# Mutating a minibinder against a sigma-70 region 2 protein

The target is an RNA polymerase sigma-70 region 2 domain-containing protein from Planctomycetota. The sequence used here may be a single domain of it.

Target sequence: MSAFSQAPKHEEFMALFVRHEPAIHSFLASLLANLDDAEVVMQETSMAMWKKFGQFETGTSFRNWAFQIARFEAMNFRRKRQRDRHFFSDELVRLLADDAAQHAAQLEEERRVLVHCVARLDPRDRGLLSGCYREGSTIKVYAERVGRTPNAVRKHLARIRTALSLCVRQILGLDGV

The binding site is mostly helical, with some loops, and mixes hydrophobic patches with charged side chains. The binder is a 67-residue protein with four helices.

Starting binder: MLIFKIAFYIGRLIRKGKATYEDLEEVLKFFPELDEEDKKEAEEVAREGEKSDKPRIMFLLSNYYAQ

Predicted starting complex, target first:
């Protein structure tokens, strides 16, 4: 019941957060090059966003505000872990973050189209696709799990990717590319 | 796979003169689980980038499943 005394703010934040969480997580995964680290920083980011939501200006981009917080948390995380991270420069991370932010709207459009195309795959192809991509998996790891050779999985995945490419191009229009 | 998303972005930065293929090689060291074929595919994604359907779809799928 006490949560409902703040219900309009709480509900507004949760709606925006749920809507944008996949993009924030994807952004973090790119910055950290590690899905486990991205999950840790996602938790830190969500906490920071909740604490600072009173500072979010209505009418401005929630996604850009969230990316600023996520970037800060990611850089802070990297500094805490810096002892063995000399192979992945802070400058490169910043360049990747800026490039990702610049193209976020285009990526969102392409993602919506991809969702449609993936939904049209038969269940077997969809299962192989998600098994290869979702759990921080590689083709080799997935192939071992399901008792197939990596090469057989690669060939199957290649056929799926070709089908998805044709679907995406058809929806987006070749002339508009 | 997260590496294909990262490779796509690095490839775009390389074409802008802001990164090098040595940067990609450093990032690949964070993915010791990749076999040589996956590493070659990541390099292809970086090199071909937005010009070719395979790297583009690999990038989009990596973003779609990056949760």

All structures and binding effects described here are predicted by computation, and none is measured in a laboratory. Each mutant is compared with the template, meaning the best design so far. Mutations are always in the binder.

## L60Y

What happens when tyrosine replaces Leu60 in the binder's fourth helix?

The mutant ranks far lower. Leu60 rests against the target's Glu110, whereas the tyrosine version has no reliable predicted placement on the target. The larger, rigid ring may not fit, though that is only an inference.

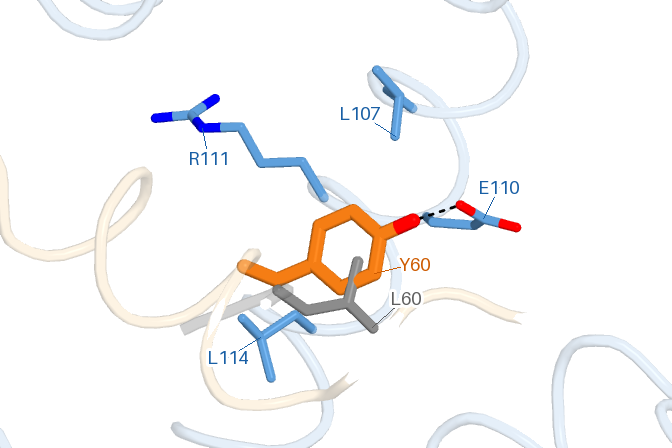
L60Y near the target's Leu107, Glu110, Arg111 and Leu114, with the old side chain gray, the new one orange and target residues blue. Here and below, any dashes link polar atoms that lie close in one sampled model; only those that persist from model to model count as bonds in the text.

## D38E

Does lengthening Asp38, in the third helix, by one carbon matter?

D38E ranks higher and becomes the template. Asp38 forms a salt bridge with the target's Arg154, while Glu38 lies against the target's Thr138 instead. The extra reach may suit this spot, but trading away a salt bridge does not obviously explain a gain.

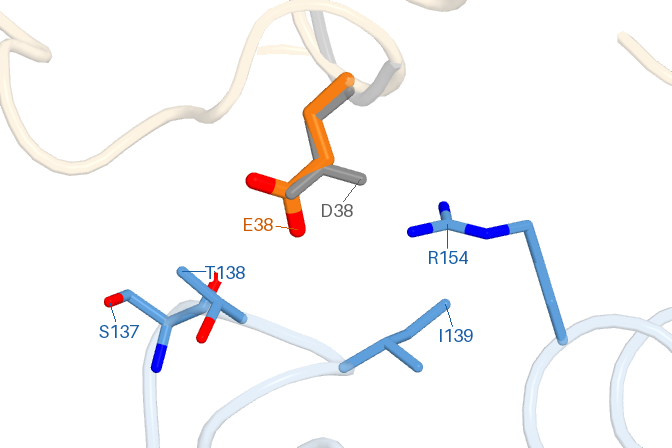
D38E with the target's Thr138 and Arg154.

## M58H

How does histidine fare in place of Met58 in the fourth helix?

It ranks far lower and is set aside. Like methionine, it touches the target's Arg161, and it adds a hydrogen bond to the target's Tyr133. Elsewhere, however, two salt bridges disappear: binder Asp53 to target Arg169, and binder Arg56 to target Glu110. Those losses may outweigh the new contacts in this template.

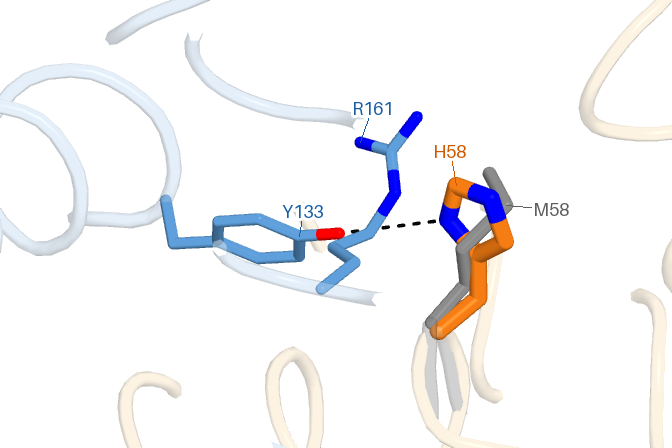
M58H with the target's Tyr133 and Arg161.

## R56K and L61D

What comes of pairing R56K with L61D in the fourth helix?

The pair ranks far lower, and the complex cannot be modelled with confidence. In the template, Arg56 forms a salt bridge with the target's Glu110, and Leu61 nestles among the target's Leu114, Leu129, Tyr133 and Leu164. Burying an acid in such an oily pocket is usually costly, so L61D is the likelier cause, but neither mutation is tested alone.

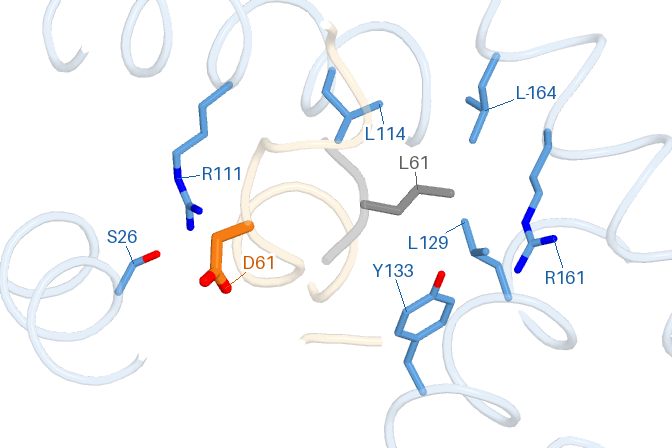
L61D, laid onto the earlier design's pose, with the target's Leu114, Leu129, Tyr133 and Leu164.

## F30S

What if Phe30 in the second helix becomes serine?

This mutant ranks far lower. Phe30 spreads across His86, Phe87 and Phe88 in a target loop, while serine reaches only His86. Contacts along the binder's first helix also rearrange. A small polar side chain probably cannot replace a ring against this aromatic cluster.

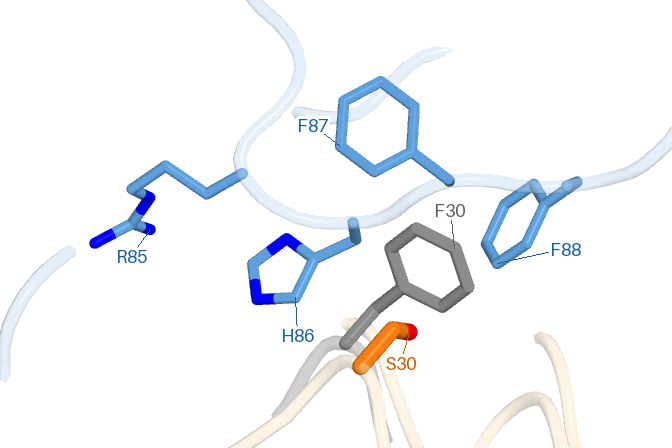
F30S, with the old binder laid onto the new pose, beside the target's His86, Phe87 and Phe88.

## Y9R and M58H

How does Y9R, in the first helix, do together with M58H?

The double mutant ranks higher, and both mutations enter the template. Tyr9 leans on the target's Leu96 and Ala100. Arg9 keeps the Ala100 contact, hydrogen-bonds to the target's Ser30 and forms a salt bridge with its Asp99, which the binder's Lys16 gives up. His58 adds a hydrogen bond to the target's Arg161.

Since M58H alone ranks far lower, Y9R makes the difference when histidine is present, plausibly through the charge pairing. Whether histidine itself helps remains unknown.

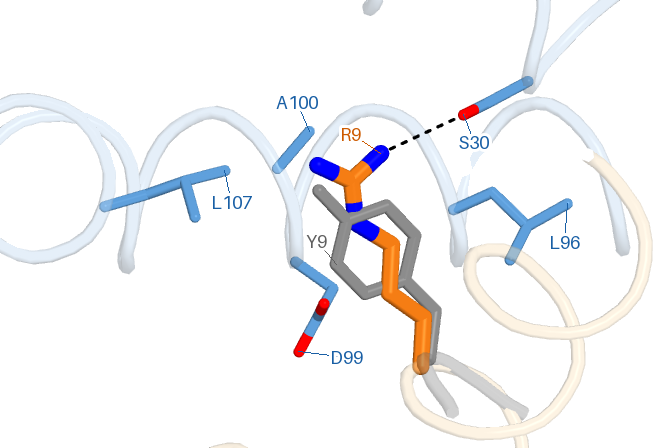
Y9R with the target's Ser30, Leu96, Asp99 and Ala100.

## E41Q

What does neutralizing Glu41 in the third helix do?

The rank is about the same, so the template stays. Glu41 forms a salt bridge with the target's Arg161, and glutamine makes no lasting contact. The bridge seems to add little, as is common for charge pairs open to water.

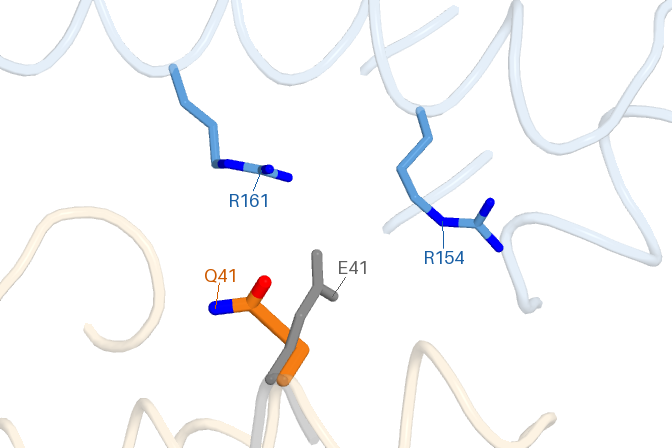
E41Q with the target's Arg154 and Arg161.

## P55V

Where does the design stand with valine replacing Pro55 in the fourth helix?

It ranks higher, and P55V is carried forward. Proline touches the target's Glu110, while valine has no consistent target contact. Nearby, the binder's His58 comes to rest against the target's Tyr133. The benefit may be indirect: valine restores the backbone NH that proline lacks, which could change how the helix sits.

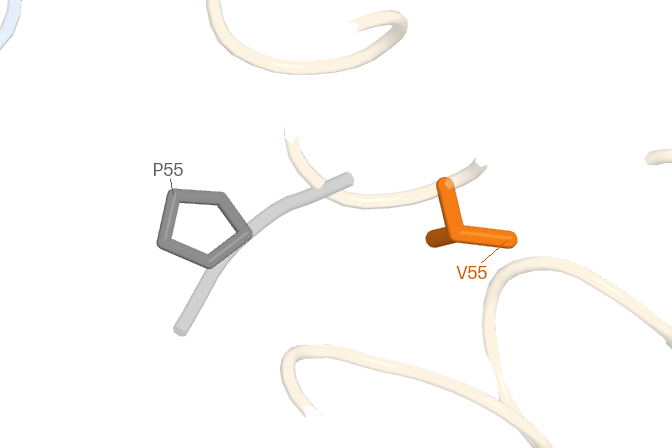
P55V, with the old binder laid onto the new pose and no target residue close enough to draw.

## N63L

How does leucine compare with Asn63 in the fourth helix?

Leucine ranks lower and is dropped. Both side chains lie against the target's Leu107, so the contacts do not explain the difference. A hydrophobic neighbor does not guarantee that a more hydrophobic residue will help.

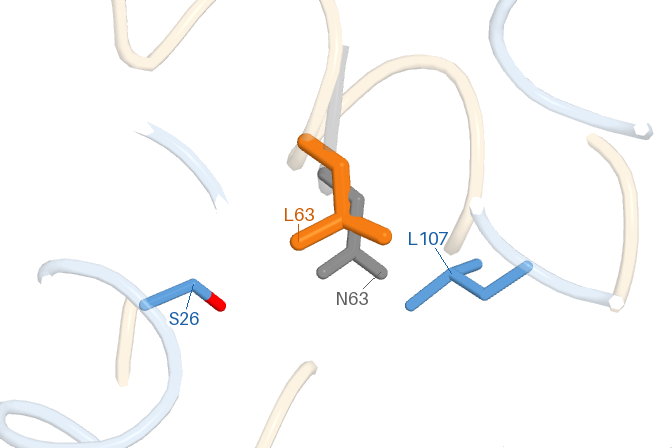
N63L with the target's Ser26 and Leu107.

## R9F

What follows from turning Arg9 into phenylalanine?

The design ranks far lower. Arg9 contacts the target's Ala100 and forms a salt bridge with Asp99, whereas phenylalanine only grazes Leu96 and Asp99. Together with the tyrosine comparison, this suggests that a long, positive side chain suits the acidic spot better than a ring, at least with His58 in the binder.

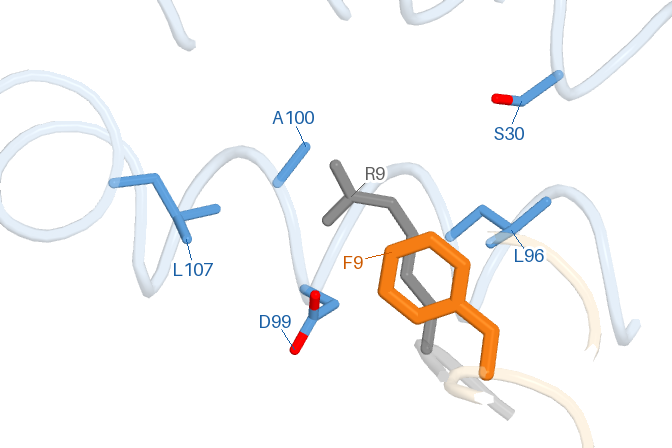
R9F with the target's Leu96, Asp99 and Ala100.

## M1W and A66Y

What is the effect of M1W and A66Y, at opposite ends of the binder?

Together they rank lower, and neither is kept. Trp1 sits against the target's Tyr133, as Met1 does. Ala66 only brushes the target's His25 and Glu135, while Tyr66 presses on His25 and hydrogen-bonds to it. The added contact does not account for the drop, and the two mutations' effects cannot be separated.

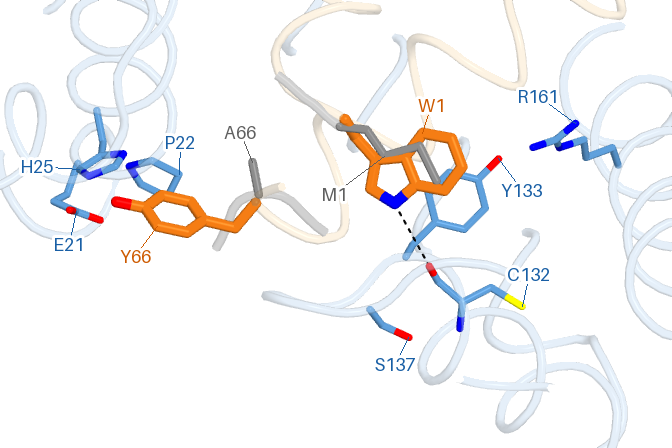
M1W and A66Y with the target's His25 and Tyr133.

## R12K

Can lysine stand in for Arg12 in the first helix?

R12K ranks far lower. Both residues form a salt bridge with the target's Asp99, but only arginine also lies against its His103. Charge alone seems insufficient here, and arginine's broad, flat guanidinium group may be what lets it engage both partners.

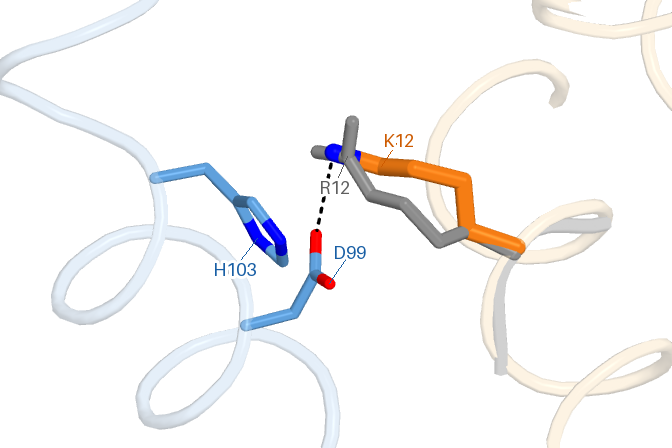
R12K with the target's Asp99 and His103.

## F4Y

Does adding a hydroxyl to Phe4 in the first helix change anything?

The mutant ranks about level with the template and is not adopted. Neither ring keeps up a contact with the target, so the hydroxyl probably has little to offer the interface.

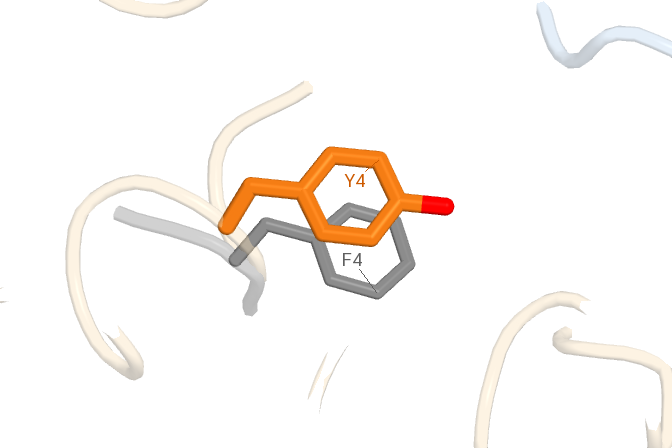
F4Y, with no target residue close enough to draw.

## E33D

What about shortening Glu33, in the loop after the second helix?

The rank is essentially unchanged, and the template keeps glutamate. Glu33 has no persistent target contact here, and aspartate just skims the target's Lys140. The charges are complementary, but the encounter is apparently too slight to matter.

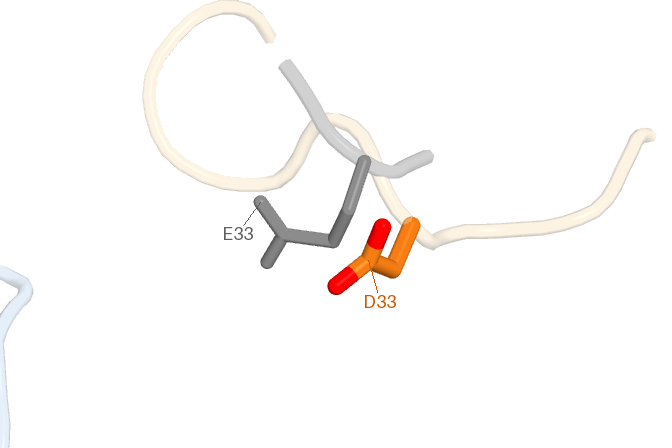
E33D, with no target residue near enough to be shown.

## Y65F

What happens when Tyr65 in the fourth helix loses its hydroxyl?

Y65F ranks about the same and is not carried forward. Either ring lies against the target's Leu129, Ser130 and Tyr133, so the hydroxyl looks dispensable. The binder's Tyr64 gains a contact with the target's Val118, without evident benefit.

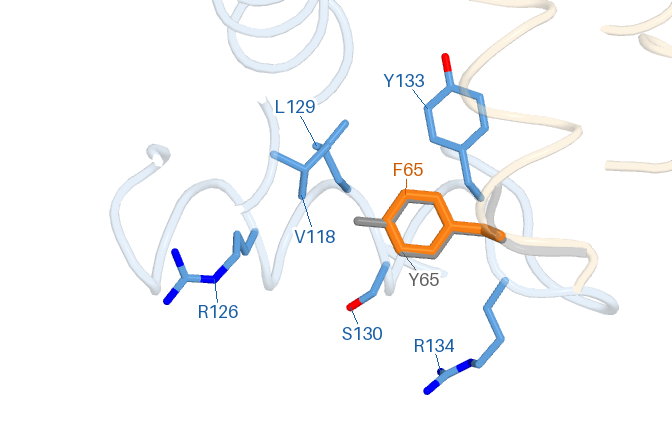
Y65F with the target's Val118, Leu129, Ser130 and Tyr133.

## D53E

How does glutamate do in place of Asp53 in the fourth helix?

It ranks neither clearly higher nor lower, so Asp53 stays. Aspartate forms a salt bridge with the target's Arg169, while the longer glutamate hydrogen-bonds to its Ser165 instead. One polar interaction may compensate for the other, or both may count for little.

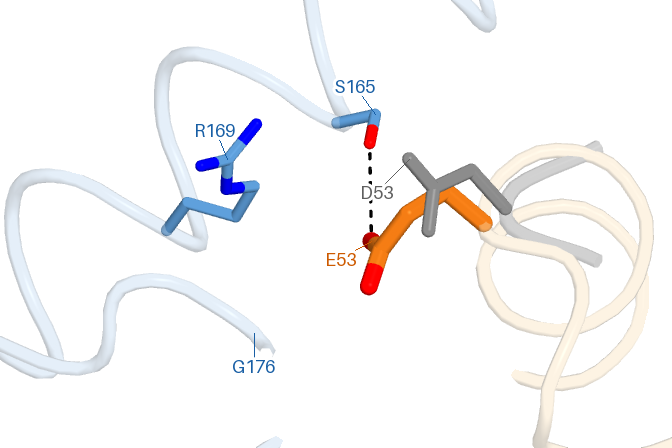
D53E with the target's Ser165 and Arg169.

## E36K

What does reversing the charge of Glu36 in the third helix do?

The ranking holds roughly steady, and the template is retained. Neither glutamate nor lysine settles against the target, which probably explains why either charge is tolerated.

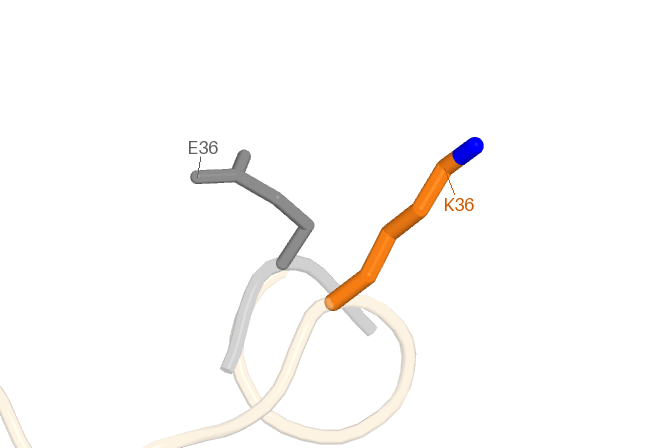
E36K, with no target residue within drawing range.

## Y65D

What if Tyr65 becomes aspartate?

This mutant ranks much like the template, which remains in place. Aspartate gives up the ring's contacts with the target's Leu129, Ser130 and Tyr133 and forms no stable new ones. Taken with Y65F, this suggests that position 65, near the chain's end, contributes little despite touching the target.

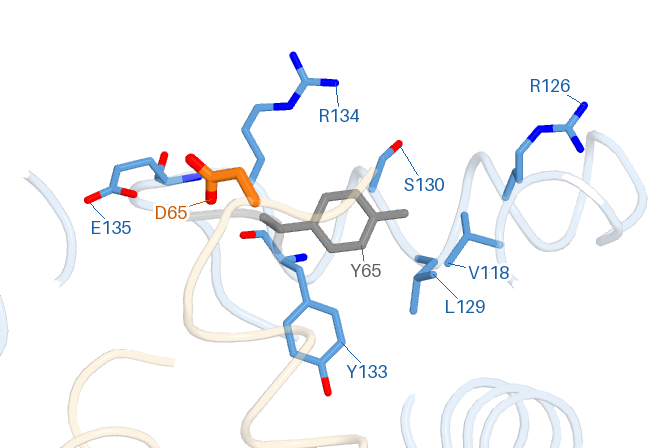
Y65D with the target's Leu129, Ser130 and Tyr133.

## The final design

The best design is the P55V mutant, which also carries Y9R, D38E and M58H. It ranks far higher than the starting binder, and its interface is predicted with confidence.

Final binder: MLIFKIAFRIGRLIRKGKATYEDLEEVLKFFPELDEEEKKEAEEVAREGEKSDKVRIHFLLSNYYAQ

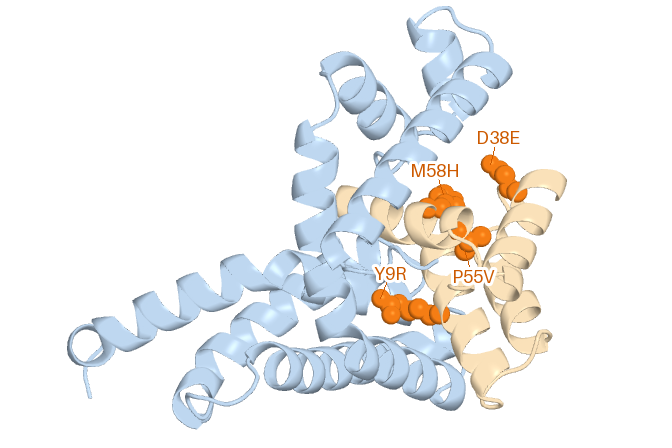
The final complex, with the target pale blue, the binder pale orange and the side chains that differ from the start as orange spheres.

## What this target wants from a binder

The predictions favor arginine at binder positions 9 and 12, facing the target's Asp99, and a large aromatic residue at 30, against its His86–Phe88 loop. Along the fourth helix, they favor leucine at 60 and probably a hydrophobic residue at 61, in the pocket formed by the target's Leu114, Leu129, Tyr133 and Leu164. The binder's Leu2, Ile6, Leu13, Ile57 and Tyr64 supply further nonpolar contacts in the model, though their importance is untested.

Glu38, Val55 and Asn63 are preferred to the alternatives tried, for reasons the contacts leave unclear. His58 is supported only alongside Arg9. Positions 4, 33, 36, 41, 53 and 65 tolerate the mutations made there.

The predictions argue against phenylalanine at 9, lysine at 12, serine at 30, tyrosine at 60 and leucine at 63. They also disfavor two pairs whose members are not tested separately: Lys56 with Asp61, and Trp1 with Tyr66.